Mutating a minibinder against a winged helix DNA-binding protein

The target is a winged helix DNA-binding protein from an uncultured Novosphingobium species.

Target sequence: MIADERARELLRAAFDLFSDEPLIDPVETASSPSRPRDRIDFAEKLYNLRSARAETFGHDLFGEPAWDILLDLFIQKGRGRRVSVTSACIASNVPATTALRWISILGDRGLIEKRNDPEDKRRTFLEISERGLREMTHFLTNLSSSRESDNGRP

Starting binder sequence: DAYARNRARKLVKFSLENPIEPEELDETLEAFEELIERFPPGSRERRALERLYEAFKAQKERRHSQ

Computed backbone of the complex, before any changes:
Amino acid sequence: MIADERARELLRAAFDLFSDEPLIDPVETASSPSRPRDRIDFAEKLYNLRSARAETFGHDLFGEPAWDILLDLFIQKGRGRRVSVTSACIASNVPATTALRWISILGDRGLIEKRNDPEDKRRTFLEISERGLREMTHFLTNLSSSRESDNGRP
Amino acid sequence: DAYARNRARKLVKFSLENPIEPEELDETLEAFEELIERFPPGSRERRALERLYEAFKAQKERRHSQ
């Protein structure tokens, strides 16, 4: 079903509102993410930077839906939020059918898991797996540490 | 919160560009409800999301009564 005309008018106005500000702050710098909350903050900045690149150059040139899904699930897990399949598809920046294929691949690789509500099995949520969480944590930690180990300084 | 703005923009764009099937309407309402909580009470952003939530909720209720 298509949203009715009133809902579409509200959607257009909301889109303009949420498009009025830049996706990233121009003076922000990456911090070393050794603490869990700093890693979540860093991941949020990475996610926004990828969206900004797509806005600037067109996402048709730079598509990494699996990475965008992993980043979003990592962030949401760290914030204690559940992620529906639809929400993950939206986060991926690709059409839903393509996003669903990548969700399946990520599950097959053991990086994410589907969860059902035991009291309502029609509700399905996605979660980064324990392995996915460990690998993302190591990746984000290593990203910053190589900058501080400058062995060229006596 | 730039991440919340990014997710709100994506949700709104998705809703503009895609027909919302009846089985997706509950997830759509949950998505708006979740994002509403990320913005300060009384903010323009929160109010815009609340209006959308009510519009989609009203649309759901009309279809159930028919």
């Amino acid at each position: 079903m298509i949203a009715d005309e009133r809902a579409r008018e509200l959607l257009r106005a909301a889109f303009d509102l949420f498009s009025d500000e830049p996706l990233i702050d121009p003076v922000e710098t990456a911090s070393s993410p050794s603490r869990p909350r700093d890693r979540i903050d860093f991941a949020e900045k990475l996610y926004n930077l990828r969206s900004a690149r797509a806005e600037t150059f067109g996402h048709d040139l730079f598509g990494e839906p699996a990475w965008d899904i992993l980043l979003d699930l990592f962030i949401q897990k760290g914030r204690g939020r559940r992620v529906s399949v639809t929400s993950a598809c939206i986060a991926s920046n690709v059409p839903a059918t393509t996003a669903l294929r990548w969700i399946s691949i990520l599950g097959d690789r053991g990086l994410i898991e589907k969860r059902n509500d035991p009291e309502d099995k029609r509700r399905t949520f996605l979660e980064i797996s324990e392995r996915g969480l460990r690998e993302m944590t190591h990746f984000l930690t290593n990203l910053s540490s190589s900058r501080e180990s400058d062995n060229g300084r006596p | 919160d730039a991440y919340a703005r990014n997710r709100a923009r994506k949700l709104v764009k998705f809703s503009l560009e895609n027909p919302i099937e009846p089985e997706e309407l509950d997830e759509t309402l949950e998505a708006f409800e979740e994002l509403i909580e990320r913005f300060p009470p009384g903010s323009r952003e929160r109010r815009a999301l609340e209006r959308l939530y009510e519009a989609f909720k009203a649309q759901k209720e009309r279809r159930h009564s028919q």

All structures and outcomes here are computed rather than measured, and real binding may differ.

The binder with leucine in place of Pro22 and glutamate in place of Arg38 is predicted to bind about as tightly as the starting design, which remains the reference, or best design so far. Position 22 makes no lasting contact. Glu38 removes a like-charge pairing with the target's Arg81 but gives up a hydrogen bond to its Gln76, so the effects may cancel.

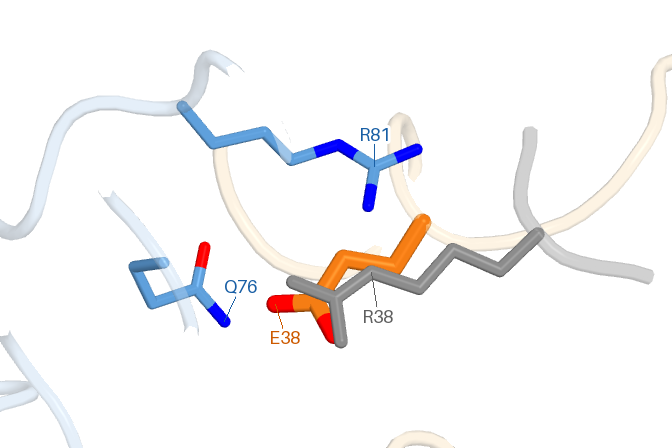
Glutamate in place of Arg38 near the target's Gln76 and Arg81, with the old side chain gray, the new one orange and target residues blue. Dashes in these pictures mark polar contacts in a single prediction; the description keeps to bonds found in a majority of the models.

With tyrosine in place of Arg38, phenylalanine in place of Leu49 and lysine in place of Gln59, predicted binding deteriorates. The variant cannot be placed reliably on the target. Leu49, in the third helix, rests against the target's Phe18, where a ring might crowd, but any of the mutations could be responsible.

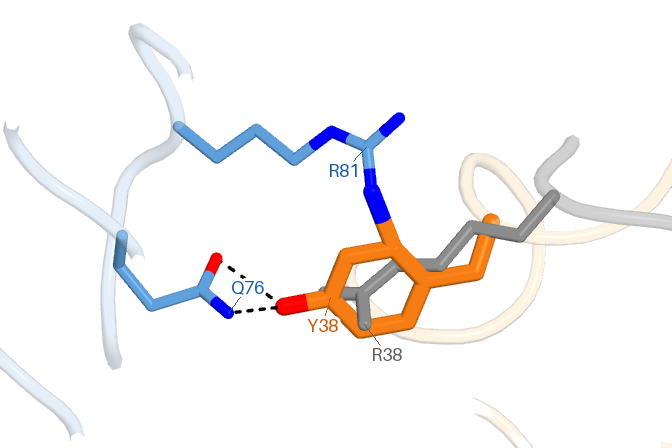
Tyrosine in place of Arg38, with the target's Gln76 and Arg81.

Introducing asparagine in place of Phe14, methionine in place of Glu30 and asparagine in place of Gln59 leaves predicted affinity about unchanged. Asn14 still meets the target's Ile90, Met30 gains packing against its Ser84, Arg123 and Phe125, and position 59 stays peripheral. The reference stands.

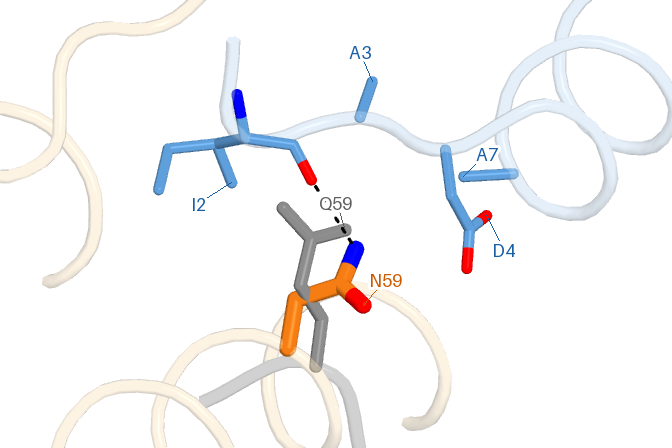
Asparagine in place of Gln59, with the target's Ile2, Ala3, Asp4 and Ala7.

For phenylalanine in place of Tyr3, glutamine in place of Leu16 and isoleucine in place of Leu52, the computed result is a loss, with no dependable binding arrangement. Phenylalanine lacks the hydroxyl that Tyr3 can offer the target's Asp72, and both leucines lie against the target's Leu11, so several causes are plausible.

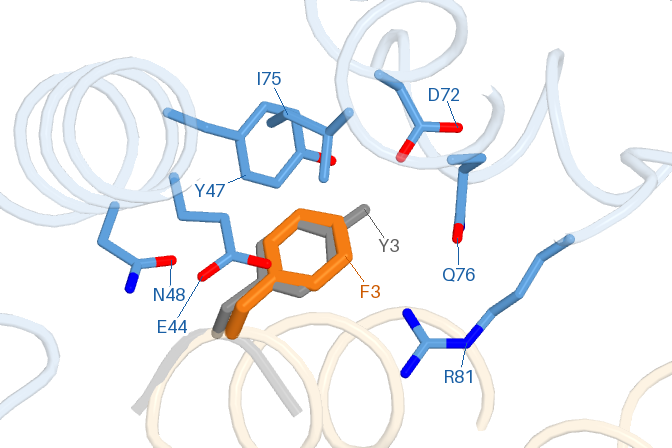
Phenylalanine in place of Tyr3, amid target residues including Tyr47, Asp72 and Ile75.

In a word, the prediction for leucine in place of both Arg9 and Pro22 is neutral. Leu9, in the first helix, loses the salt bridge to the target's Glu55 but keeps contact with its Phe15 and adds its Phe18. Hydrophobic packing may make up for the missing charge. Neither mutation is kept.

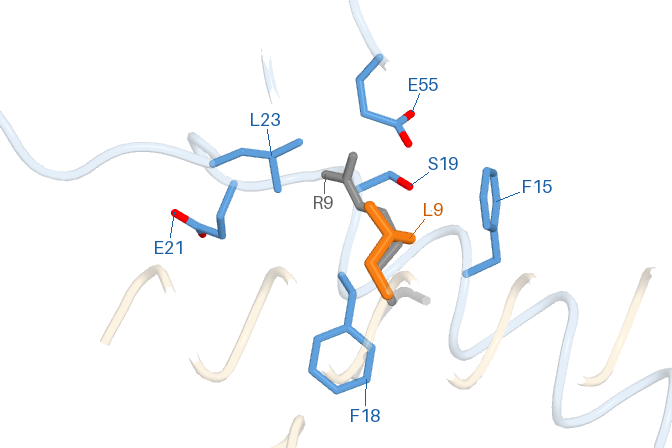
Leucine in place of Arg9, with target residues including Phe15, Phe18 and Glu55.

Carrying tyrosine in place of Lys10 and glutamate in place of Gln59, the binder far outperforms the reference in predicted binding. Tyr10 preserves the lysine's contact with the target's Tyr47 and hydrogen bond to its Ser51, while adding packing against Ile90 and Ala91. A ring with a polar tip plausibly suits this mixed surface. Glu59 also settles against the target's Ile2, so the credit cannot be divided. This becomes the reference.

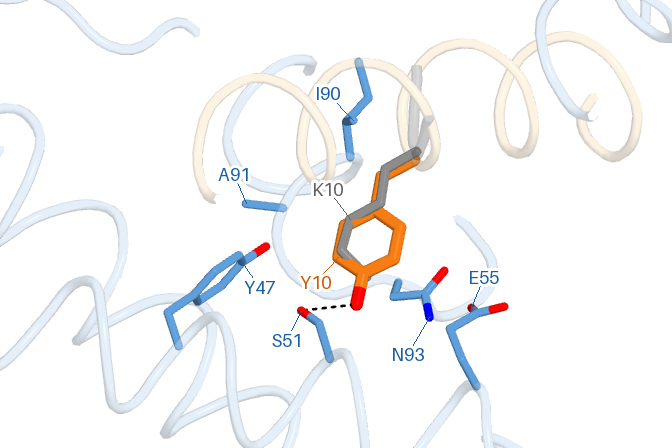
Tyrosine in place of Lys10, with target residues including Tyr47, Ser51, Ile90 and Ala91.

The sequence with threonine in place of Ala8, glutamate in place of Asn18 and leucine in place of Ile20 is expected to bind much more loosely. In the reference, Ala8 sits against the target's Phe18, and the loop residue Asn18 hydrogen-bonds to the backbone of its Met1 and Ala96. No trustworthy complex emerges to show what fails.

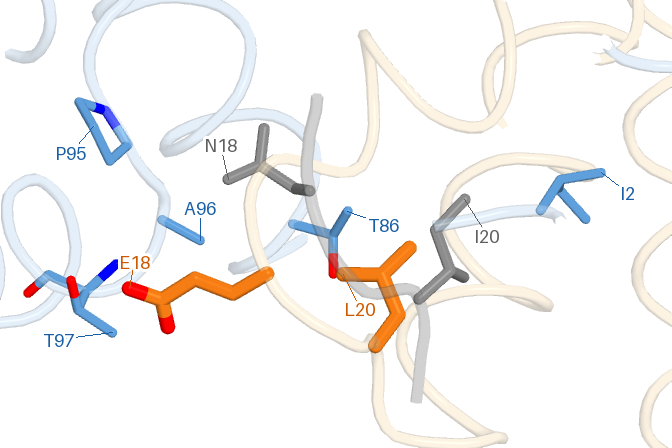
Glutamate in place of Asn18 and leucine in place of Ile20, overlaid on the earlier design's pose near the target's Ile2 and Ala96.

With leucine in place of Ala8, alanine in place of Arg44 and valine in place of Leu49, predicted binding deteriorates sharply, and the binder's placement is uncertain. All three original residues contact the target's Leu17 or Phe18. Enlarging one and shrinking two may spoil the fit around this hydrophobic patch.

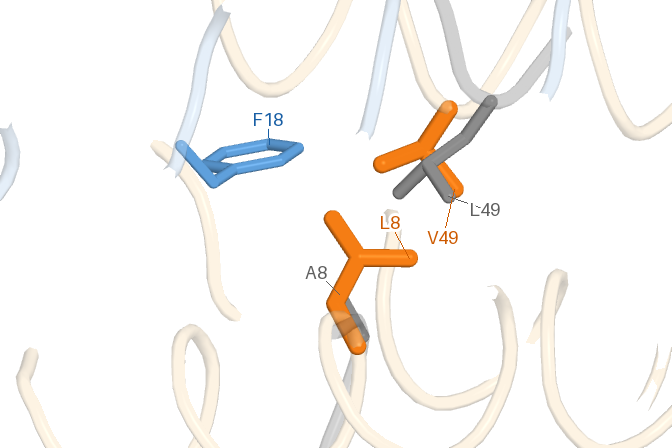
Leucine in place of Ala8 and valine in place of Leu49, with the target's Phe18.

Introducing serine in place of Asp1, threonine in place of Ala8 and methionine in place of Glu24 leaves computed affinity much as it was. Ser1 only grazes the target, Thr8 keeps the contact with its Phe18, and Met24 reaches its Thr86. Threonine can apparently fit at position 8 in this combination, but the reference stays.

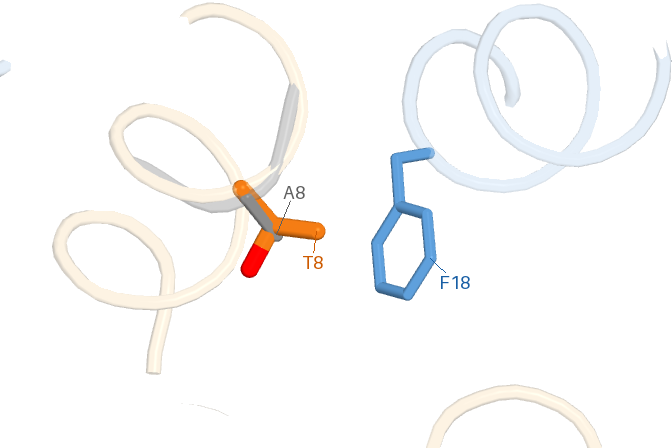
Threonine in place of Ala8, with the target's Phe18.

For arginine in place of Lys13 and leucine in place of Ile20, the predicted result is a gain. Arg13 retains the packing on the target's Phe15 and the hydrogen bond to its Asn93, and its broad, flat tip extends to His59. Leu20 turns a glancing contact with the target's Ile2 into packing. Either may help, and both enter the reference.

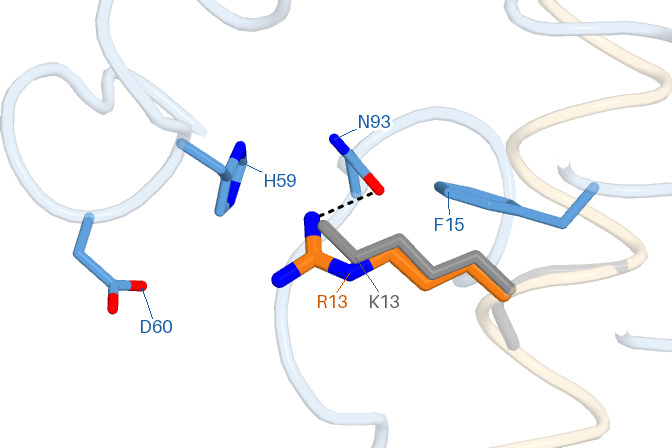
Arginine in place of Lys13, with the target's Phe15, His59, Asp60 and Asn93.

The predicted verdict on isoleucine in place of Pro22, valine in place of Ala31 and alanine in place of Glu61 is neutral, so none is kept. Only Val31 makes a steady contact, against the target's Ser87 and Ile90. Meanwhile the binder's Arg7 loses its hold on the target's Tyr47 and Ser87 backbone, perhaps offsetting that packing.

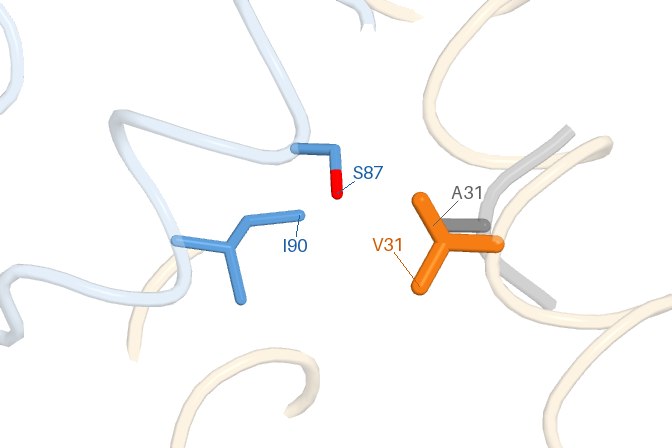
Valine in place of Ala31, with the target's Ser87 and Ile90.

With aspartate in place of Glu27 and isoleucine in place of Ala55, the binder underperforms the reference in the prediction. Ile55 packs more fully on the target's Ala7 and Leu10. The shorter Asp27, in the second helix, gains a salt bridge to the target's Arg123 but loses a hydrogen bond to its Thr86 backbone. The binder's Asn18 also lets go of the target's Ala96, and these lost bonds may outweigh the additions.

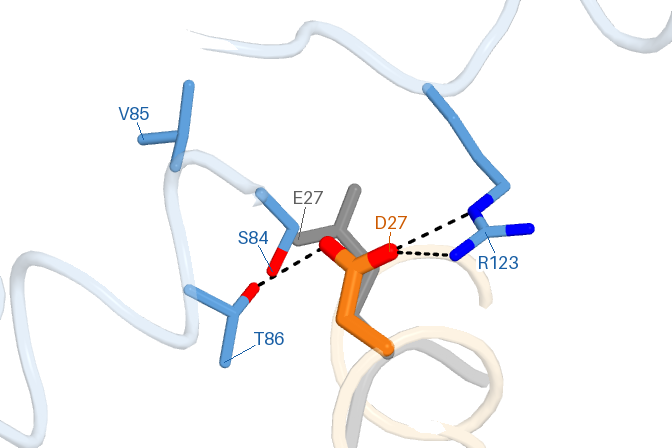
Aspartate in place of Glu27, with the target's Ser84, Val85, Thr86 and Arg123.

The sequence with threonine in place of Ala8 and valine in place of Ala31 is modelled to bind far more loosely. Each appeared earlier in a neutral variant, and each makes the same contacts as then. The binder's Arg7 again loses the target's Tyr47 and Ser87 backbone, and now Ala91 too. Two bulkier residues together may unseat it, though the contacts hardly explain so large a drop.

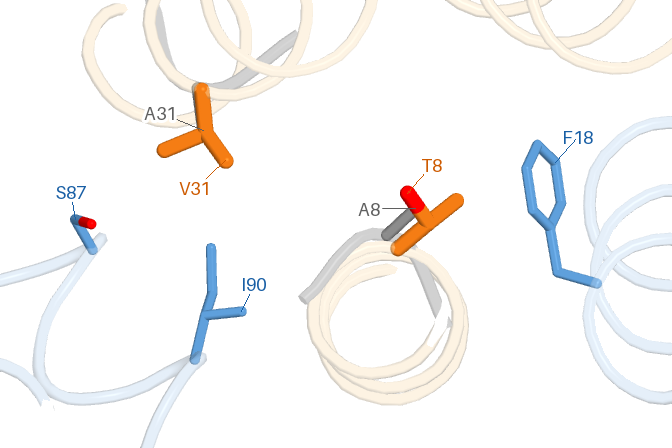
Threonine in place of Ala8 and valine in place of Ala31, with the target's Phe18, Ser87 and Ile90.

With glycine in place of Arg5 and aspartate in place of Glu27, predicted binding deteriorates. Lacking a side chain, Gly5 forfeits the hydrogen bond to the target's Leu17 backbone and most contact with its Phe18. Asp27 forms no salt bridge here, and the bonds to the target's Thr86 and Ala96 backbones again disappear.

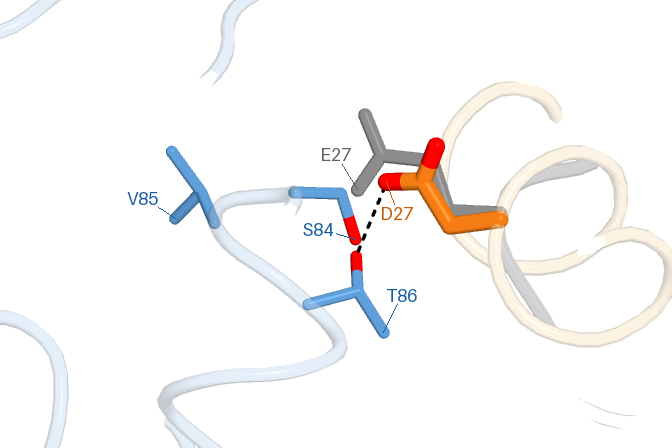
Aspartate in place of Glu27, with the target's Ser84, Val85 and Thr86.

Introducing alanine in place of Ser15 and aspartate in place of Glu27 decreases predicted affinity. Ala15 touches the target's Leu11 as serine does, and Asp27 pairs with its Arg123. Once more the binder's Asn18 releases the target's Ala96, suggesting that shortening residue 27 disturbs the loop's attachment.

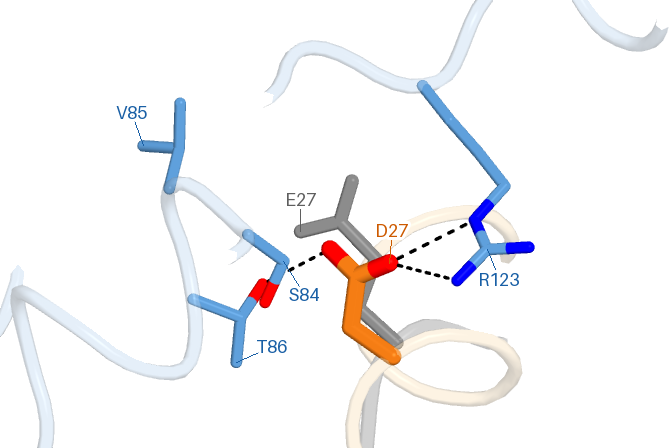
Aspartate in place of Glu27, beside the target's Ser84, Val85, Thr86 and Arg123.

For arginine in place of Leu16 and lysine in place of Glu30, the computed result is a large loss, with no credible complex. Lys30 replaces the salt bridge partner of the target's Arg123 with a like charge, while Arg16 puts a positive charge near the target's Arg8 and Leu11. Repulsion is a reasonable inference at either site.

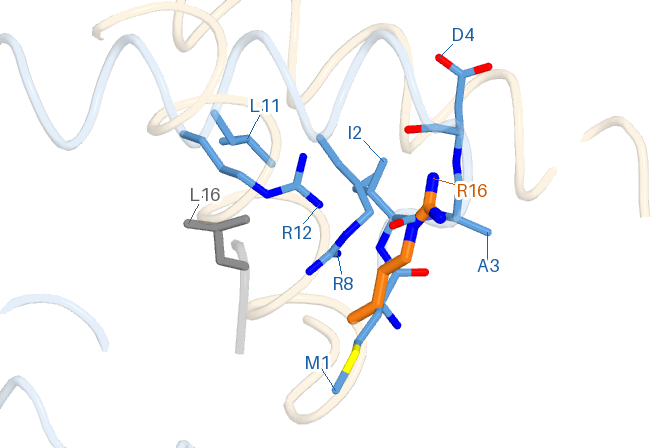
Arginine in place of Leu16, overlaid on the earlier design's pose near target residues including Arg8, Leu11 and Arg12.

In a word, the prediction for glutamate in place of Asn18, methionine in place of Glu24 and aspartate in place of Glu27 is better. Asp27 pairs with the target's Arg123, and Met24 packs on its Thr86. Glu18 holds the backbone of the target's Ala96 and Met1, so the longer side chain may preserve the attachment lost in the other Asp27 variants. Glu18 also appeared in a much weaker variant, so the benefit seems to depend on the combination. All three join the reference.

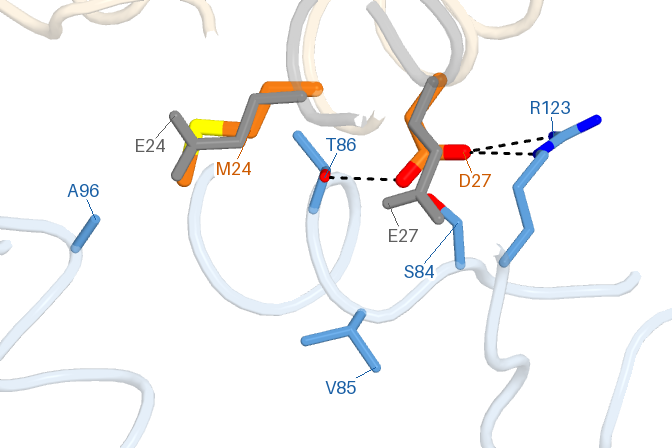
Aspartate in place of Glu27 and methionine in place of Glu24, with target residues including Thr86, Ala96 and Arg123.

With asparagine in place of Pro19 and glutamine in place of Met24, the binder trails the reference in predicted binding. Asn19 adds a hydrogen bond to the target's Met1 backbone and Gln24 still meets its Thr86, but the binder's Glu30 loses a salt bridge to the target's Arg82. Removing proline may also loosen the loop. The reference stands.

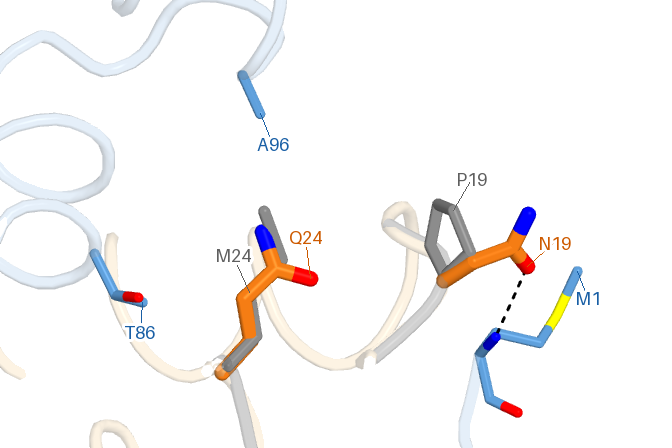
Glutamine in place of Met24 and asparagine in place of Pro19, with the target's Met1, Thr86 and Ala96.

The best design carries Tyr10, Arg13, Glu18, Leu20, Met24, Asp27 and Glu59, and is predicted to bind far better than the start, with a confidently modelled interface.

Final binder sequence: DAYARNRARYLVRFSLEEPLEPEMLDDTLEAFEELIERFPPGSRERRALERLYEAFKAEKERRHSQ

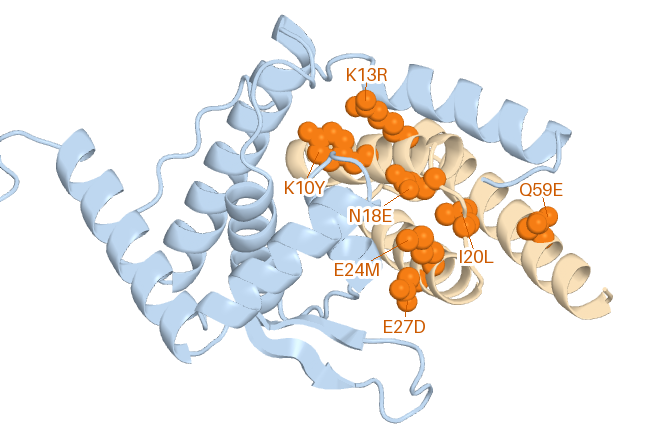
The whole final complex, with the target pale blue, the binder pale orange and side chains that differ from the start as orange spheres.

The predictions favor a binder whose first helix carries much of the interface. Tyrosines at 3 and 10 combine packing on the target's Tyr47 with hydrogen bonds, Arg7 pairs with the target's Asp72, and Arg13 reaches its Phe15 and His59. A small residue at 8 and leucines at 16, 49 and 52 suit the hydrophobic surface around the target's Leu11 and Phe18. Acidic residues at 27 and 30 complement the target's Arg82 and Arg123, although Asp27 is favored only alongside Glu18 and Met24.

The predictions caution against positive charge at binder positions 16 and 30, enlarging 8 and 31 together, stripping the side chain from 5, and replacing Pro19 and Met24 with polar residues. Because every variant combines mutations, these are preferences of combinations, and no single position is tested alone.